# A minibinder against a GCN5-related N-acetyltransferase

The target was a GCN5-related N-acetyltransferase from Gammaproteobacteria.

Target sequence: MLVTPSLKYEESFYRYVKELADEDPYPYPLTFDYSDFAHYVTLLKHYSEGKTLPDSLVPNTTFWLIENNEMVACSHLRHVLNDSLRFAGGHIGVGVRPSMRGKGYGRKILDLTLVKAYKMDISEVHVHCYESNLASRAMIESVGGQFDSSTYIESKNEKILRFIHSQ

Starting binder, 76 residues: MTLFEEFVEKSKGLSGDKYVEVAREYFEKLKEANAPAEELIAFLKAALVKNAEGNFGIPSELVEDIKERIEELQNQ

Structure prediction before any mutation:
């Protein structure tokens, strides 16, 4: 079940982010300050309405994938692309709760988030991943993402792969 | 170690205003050293990736200033 953030899943959210303690949080909303959880949920709702955006952000929606009353995956949908997001990042970022990986939840949340993107009239959905991230490449391809371009990032010693998904 | 490589090391793990501060410092250093366009391009790519990864970025005016410097070097 794909939902927007709410207080209902607060304890599951903390269990999810606790599992990430040794990893860089991804997608991006998992990096925000959630010490005041009610404020955090409200902030994410405002961002989805294009309200209170920092200058560096575009309107964006956070989704949680709920399975058996637990948060198992998170996606981040940017409603539009600025120059940076068109260069790297794209429309959709996806993360799977570490203990829930390898169970198809990444593909599932990406599929469901693509449906949301098309309902918002995003006709070509950009999805990017690092070349070394074999799981993300496979996931994007499995939902029908088509390779568009790549670019080398010297600071990371890594290549970004850019995919486009169309209905 | 190039100025770009120094920047990558000094900016590692930084975000927000602290990252921007280091980025501005190193852009000035790259200009003062008359660093080649290739190094400025690598610097710009790092900033664009950082903007996309974080809830902050380097300001648009800094992005445009870097692009202008690259154009100047390519026209020499």
């Amino acid at each position: 079940m794909l939902v927007t953030p709410s207080l209902k899943y607060e304890e599951s959210f903390y269990r999810y982010v606790k599992e990430l303690a040794d990893e860089d949080p991804y997608p991006y909303p998992l990096t925000f300050d959630y010490s005041d959880f009610a404020h955090y949920v409200t902030l994410l709702k405002h961002y989805s309405e294009g309200k209170t955006l920092p200058d560096s952000l575009v309107p964006n929606t956070t989704f949680w994938l709920i399975e058996n009353n637990e948060m198992v995956a998170c996606s981040h949908l940017r409603h539009v692309l600025n120059d940076s997001l068109r260069f790297a990042g794209g429309h959709i970022g996806v993360g799977v709760r570490p203990s829930m990986r390898g169970k198809g939840y990444g593909r599932k949340i990406l599929d469901l988030t693509l449906v949301k993107a098309y309902k918002m009239d995003i006709s070509e959905v950009h999805v990017h991943c690092y070349e070394s991230n074999l799981a993300s490449r496979a996931m994007i391809e499995s939902v029908g993402g088509q390779f568009d371009s790549s670019t080398y990032i010297e600071s990371k010693n890594e290549k970004i792969l850019r995919f486009i998904h169309s209905q | 170690m190039t100025l770009f490589e120094e920047f990558v090391e000094k900016s590692k793990g930084l975000s927000g205003d602290k990252y921007v501060e280091v980025a501005r410092e190193y852009f000035e250093k790259l200009k003062e050293a008359n660093a080649p366009a290739e190094e400025l391009i690598a610097f710009l790519k790092a900033a664009l990736v950082k903007n996309a990864e974080g809830n902050f970025g380097i300001p648009s005016e800094l992005v445009e200033d870097i692009k202008e410097r690259i154009e100047e070097l390519q026209n020499q």

All structures and binding outcomes described here were predicted computationally rather than measured.

## Helix 1, helix 3 and the adjoining loop

Following the introduction of isoleucine in place of the binder's Phe4 and serine in place of Val49, the complex showed severely impaired predicted binding. Phe4, in helix 1, had rested against the target's Glu154 and Ser155, and Val49, in helix 3, against Phe87, Ile153 and Lys156. No reliable pose emerged. Both changes removed nonpolar surface, so either could have been responsible.

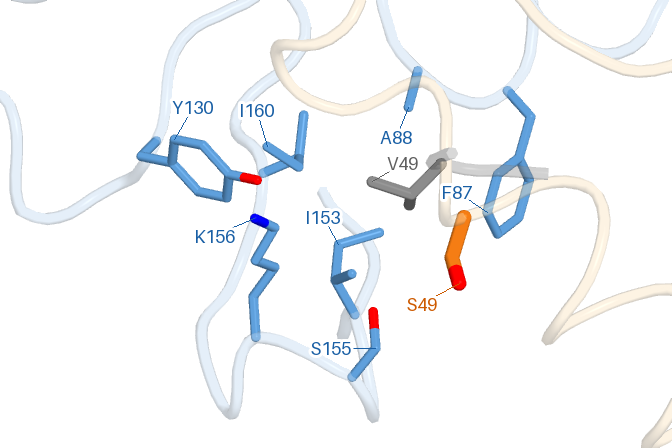
Serine in place of Val49 near the target's Phe87, Ile153 and Lys156, with the old side chain gray, the new one orange and target residues blue. Here and below, any dashes link polar atoms that lie close in one sampled model; only those that persist from model to model count as bonds in the text.

With arginine in place of Ala52 and tyrosine in place of Phe56, the binder was predicted to hold on far more loosely than the incumbent, still the starting design. Ala52 had lain against the target's Ser84 and Ala88, while Phe56, in the loop, had no consistent partner. A long, charged arginine may have been hard to accommodate, but the mutant could not be placed confidently.

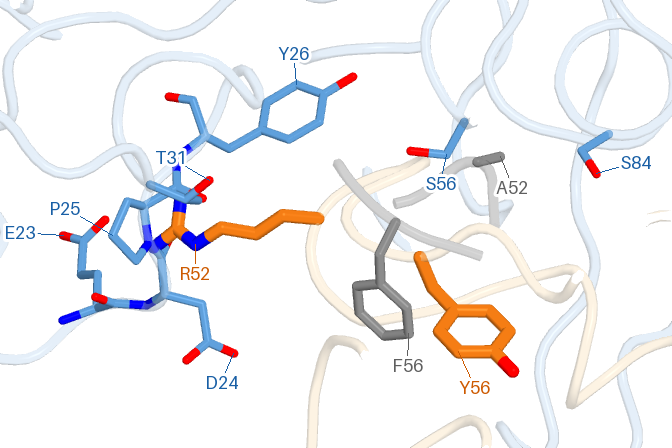
Arginine in place of Ala52 and tyrosine in place of Phe56, laid onto the earlier pose near the target's Pro25, Tyr26 and Ser84.

With tyrosine alone in place of Phe4, expected affinity fell steeply. One added hydroxyl left the binder without a dependable pose, suggesting that the ring beside the target's Glu154 and Ser155 tolerated little extra length or polarity.

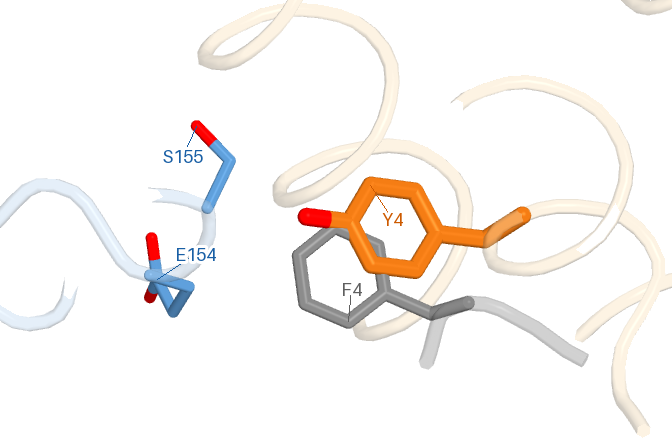
Tyrosine in place of Phe4, beside the target's Glu154 and Ser155.

Glutamate in place of Phe4, with proline in place of the loop's Gly57, greatly impaired modelled binding. The pose was again uncertain. Glutamate could have repelled the target's Glu154, and proline could have strained the loop, although Gly57 had made no steady contact.

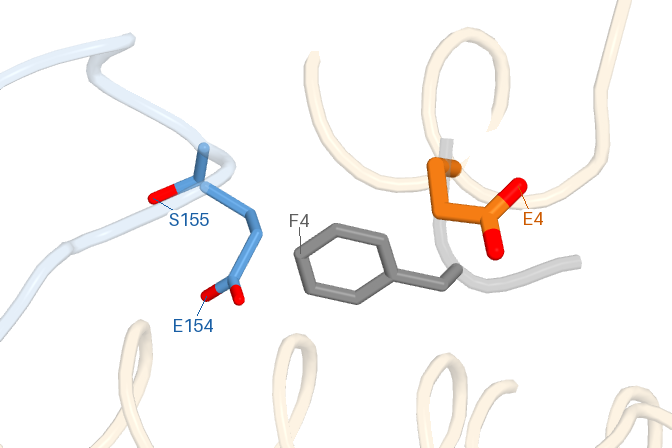
Glutamate in place of Phe4, beside the target's Glu154 and Ser155.

## Helix 3 and its partners

After isoleucine was put in place of Ala52, the binder was predicted to hold on more tightly, and this mutant became the incumbent. The pose shifted. Where alanine had met the target's Ser84 and Ala88, isoleucine reached Ala88, His128, Tyr130 and Ile160, probably filling a largely nonpolar recess. The binder's Asn51 gained packing against Leu85 and hydrogen bonds to Arg78 and the Ala88 backbone. In exchange, Val49 left the target's Phe87, and Gly54 lost its backbone hydrogen bond to Tyr28.

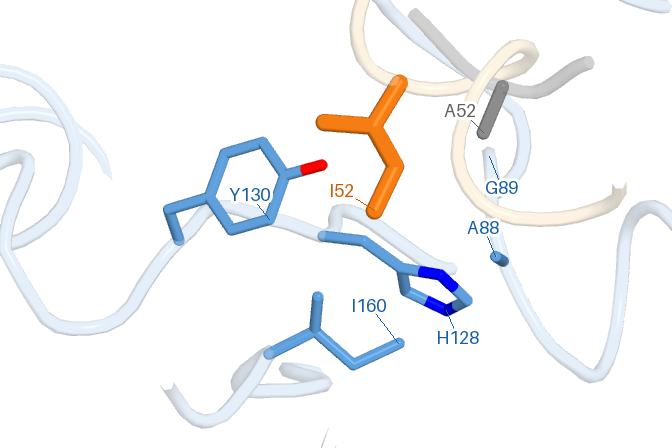
Isoleucine in place of Ala52 among the target's Ala88, His128, Tyr130 and Ile160, with the old binder laid onto the new pose.

With valine in place of Ala42, expected affinity decreased. Both side chains touched the target's Glu154, so the contacts offered no explanation. Valine's branching may simply have suited the helix less well.

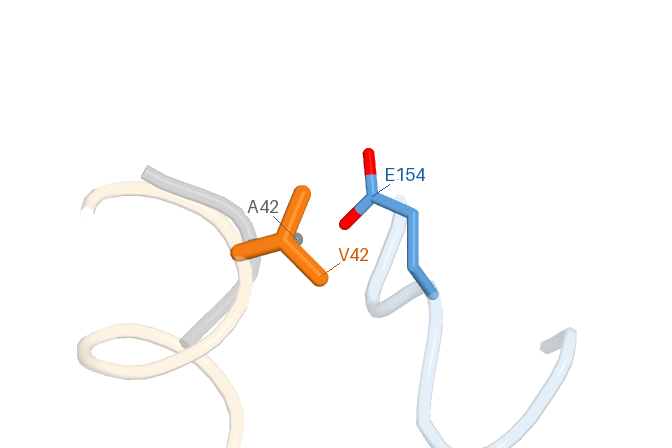
Valine in place of Ala42, beside the target's Glu154.

Valine in place of Glu53 left the complex with much poorer predicted binding. The glutamate had formed a salt bridge with the target's Lys156, and had both packed against and hydrogen-bonded to Tyr130. Valine, short and uncharged, only grazed Tyr130, which probably explained the loss. The binder's Asn51 also lost its bond to Ala88, Ile52 left His128, and Glu64 approached the target's like-charged Asp83.

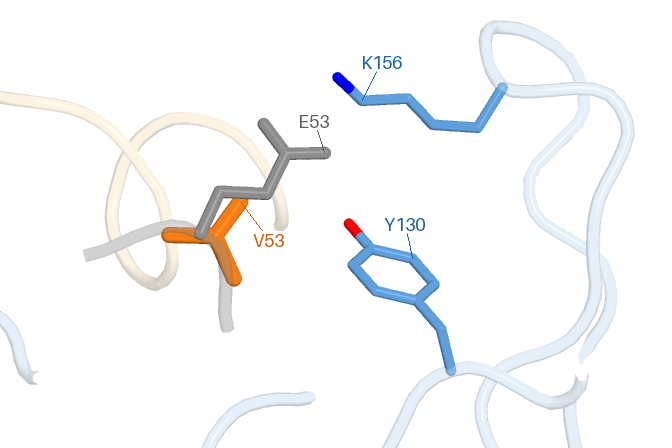
Valine in place of Glu53, near the target's Tyr130 and Lys156.

With histidine in place of Leu48, the binder held on about as tightly as the incumbent in the prediction, and leucine was retained. Histidine preserved the packing against the target's Ser84 and Phe87 and added a hydrogen bond to Ser84, as did the binder's Asn51. These bonds may only have repaid the cost of displacing water. Glu64 approached the target's Asp83 here too, so that proximity alone seemed insufficient to explain a loss.

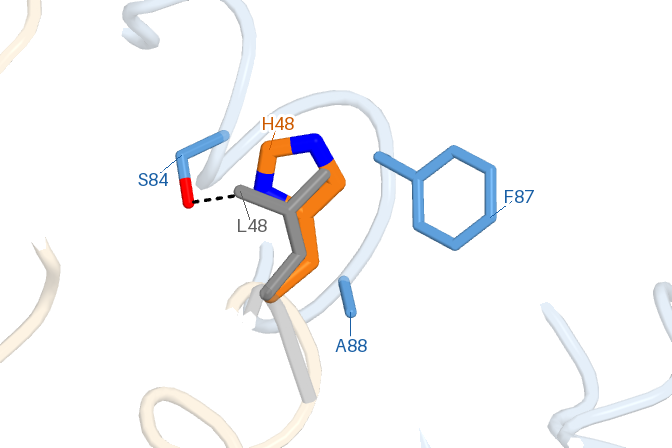
Histidine in place of Leu48, beside the target's Ser84 and Phe87.

## Around the target's Glu154 and Ser155

With threonine in place of Val8, in helix 1, computed affinity declined. Valine had packed against the target's Ser155, which threonine scarcely reached. The two are similar in shape, so trading a methyl for a hydroxyl probably loosened the contact. A new backbone hydrogen bond from the binder's Gly57 to Tyr28 did not compensate.

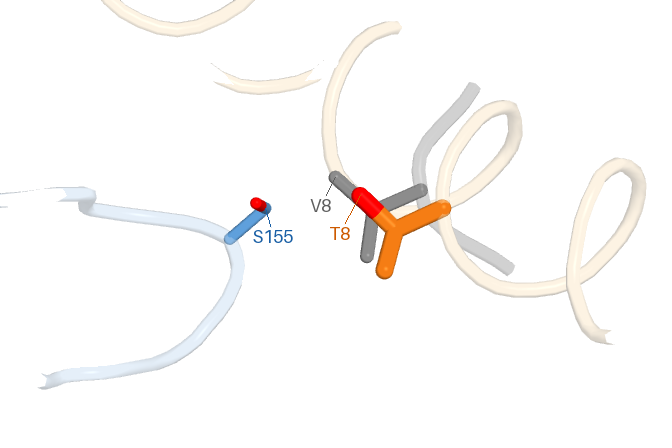
Threonine in place of Val8, beside the target's Ser155.

Histidine in place of Lys45, in helix 3, impaired predicted binding. Lysine had lain along the target's Phe87 and Ile153, hydrogen-bonded to the Tyr152 backbone and formed a salt bridge with Glu154. Histidine kept Phe87 and both touched and hydrogen-bonded to Glu154, but apparently lacked the reach and charge for the rest. Elsewhere, the binder's Val8 left Ser155, while Phe56 gained the target's Leu57.

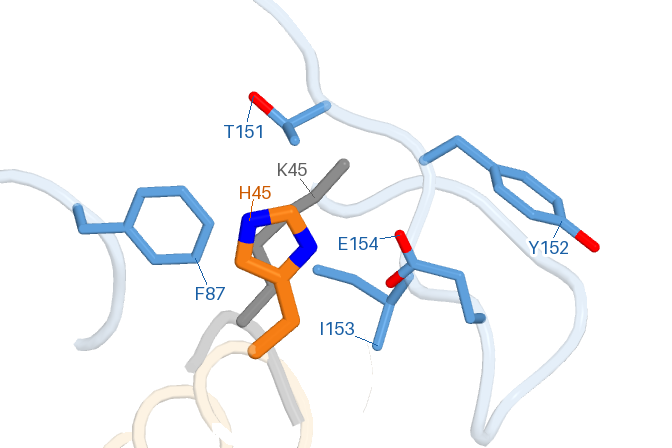
Histidine in place of Lys45, near the target's Phe87, Tyr152, Ile153 and Glu154.

## The end of helix 3 and the loop

After tyrosine was put in place of Asn51 and valine in place of Gly54, the modelled grip was far looser than the incumbent's. Asn51 had engaged the target's Arg78, Leu85 and Ala88, while Gly54 had only brushed Tyr26, Tyr28 and Thr31. No trustworthy pose remained. The ring may have crowded the asparagine's site, or the loop may have needed glycine's flexibility.

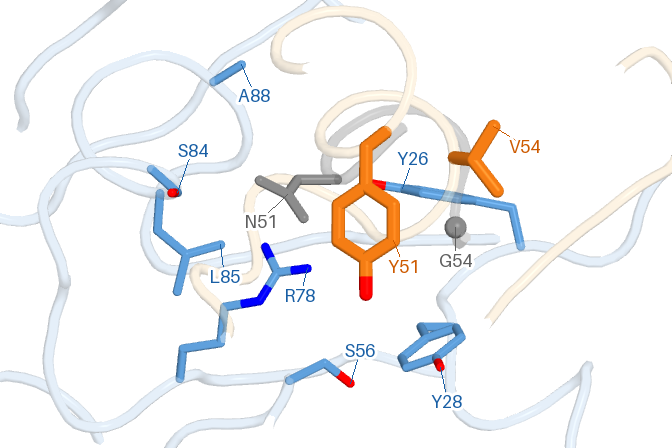
Tyrosine in place of Asn51 and valine in place of Gly54, laid onto the earlier pose near the target's Tyr28, Arg78, Leu85 and Ala88.

With tyrosine in place of Ile52, expected affinity dropped. The ring kept the target's Ala88, His128 and Tyr130, exchanged Ile160 for Gly89, and hydrogen-bonded to the His128 backbone. The binder's neighbouring Asn51, however, lost Arg78, Leu85 and Ala88, suggesting that the larger residue fitted at its expense.

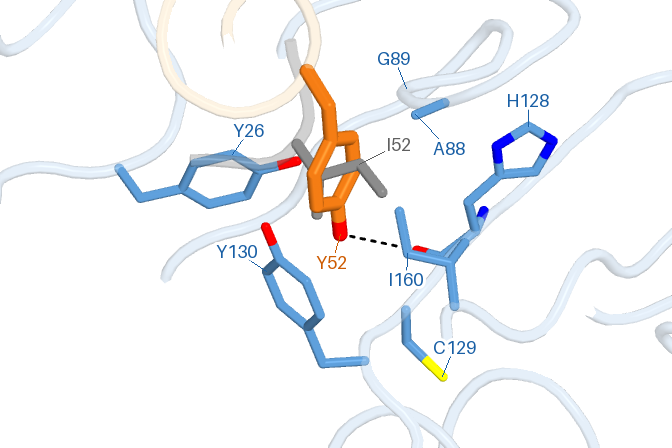
Tyrosine in place of Ile52, among the target's Ala88, Gly89, His128, Tyr130 and Ile160.

Lysine in place of Ala42, together with leucine in place of Phe56, improved predicted binding, and this mutant became the incumbent. Lysine touched the target's Glu154 as alanine had, and its charge may have helped, although no salt bridge appeared. Leucine kept phenylalanine's packing against Tyr28 but not the backbone hydrogen bond. The contacts did not explain the gain, and neither change could be credited alone.

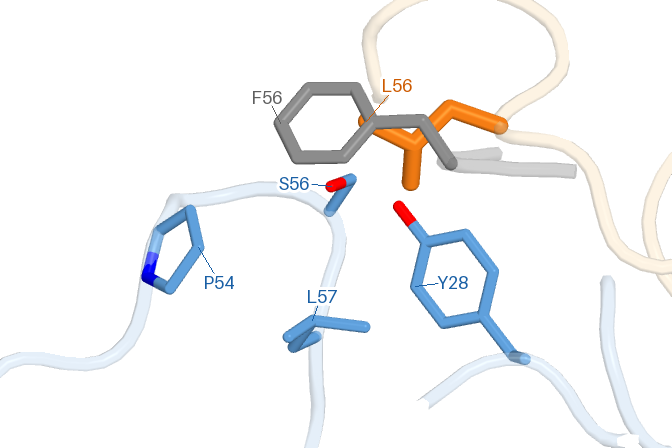
Leucine in place of Phe56, near the target's Tyr28, Ser56 and Leu57.

## The faces of helices 1 and 3

With tyrosine in place of Val8, the binder was predicted to hold on much more loosely than the new incumbent. Tyrosine still packed against the target's Ser155, leaving the loss unexplained by contacts. Taken with threonine, it suggested a preference for a compact, nonpolar residue.

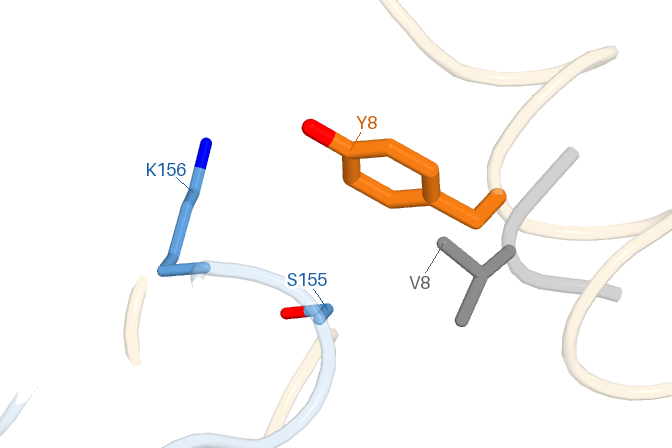
Tyrosine in place of Val8, near the target's Ser155 and Lys156.

With isoleucine in place of Lys45 and methionine in place of Gly54, expected affinity fell sharply. No convincing pose was found. Isoleucine could not supply lysine's bonds to the target's Tyr152 and Glu154, and methionine added bulk where glycine had skimmed Pro25, Tyr26, Tyr28 and Thr31. Their effects could not be separated.

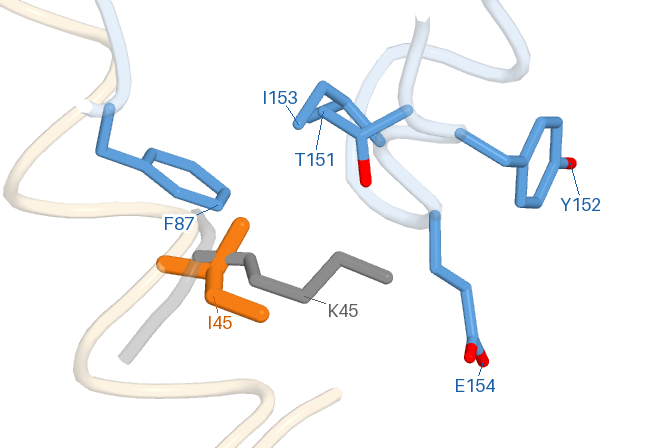
Isoleucine in place of Lys45, near the target's Phe87, Tyr152, Ile153 and Glu154.

Tryptophan in place of Val49, with tyrosine in place of Ile52, severely impaired computed binding. Val49 had rested on the target's Ile153, and Ile52 on Ala88, Tyr130 and Ile160. The mutant's placement was unresolved. Tyrosine alone had been unfavorable earlier, and a second large ring one helical turn away probably worsened the crowding.

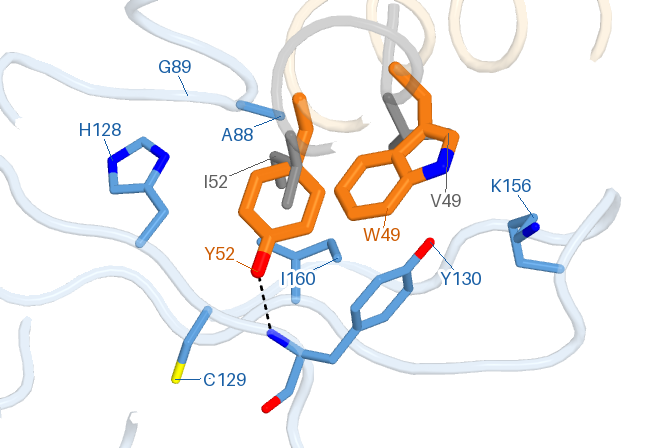
Tryptophan in place of Val49 and tyrosine in place of Ile52, near the target's Ala88, Tyr130, Lys156 and Ile160.

## What the target asked of a binder

The best design carried lysine in place of Ala42, isoleucine in place of Ala52 and leucine in place of Phe56. It had a confidently modelled interface and far better predicted binding than the starting design.

Final sequence: MTLFEEFVEKSKGLSGDKYVEVAREYFEKLKEANAPAEELIKFLKAALVKNIEGNLGIPSELVEDIKERIEELQNQ

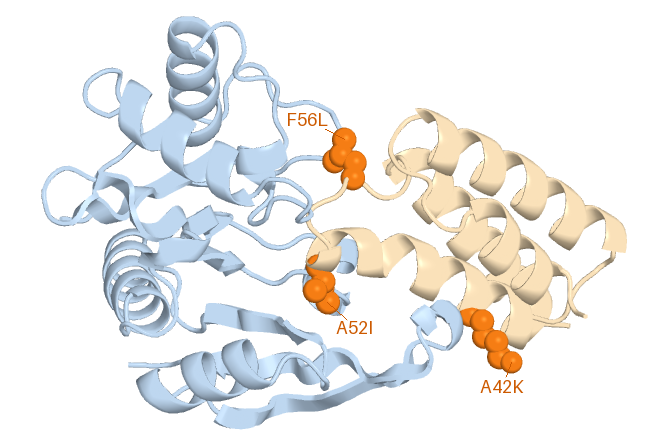
The final complex, with the target pale blue, the binder pale orange and side chains that differ from the start as orange spheres.

The predictions favored an interface carried by helix 3, with a branched aliphatic residue at binder position 52 against the target's Ala88, Tyr130 and Ile160. They favored long, charged side chains on either side: Lys45 for the target's Glu154 and Tyr152 backbone, and Glu53 for Lys156 and Tyr130. In helix 1, they preferred nonpolar Phe4 and Val8 against the target's Ser155. Position 48 accepted leucine or histidine, and Lys42 and Leu56 were favored as a pair. The binder's Val49, Asn51 and Gly54 seemed worth keeping, though they were changed only in combinations. Its Ser60 and Lys67, never varied, bonded to the target's Asp55 and Asp83.

The predictions disfavored hydroxyl-bearing residues at binder positions 4 and 8, valine at 42, tyrosine at 52, and the loss of charge and reach at 45 or 53.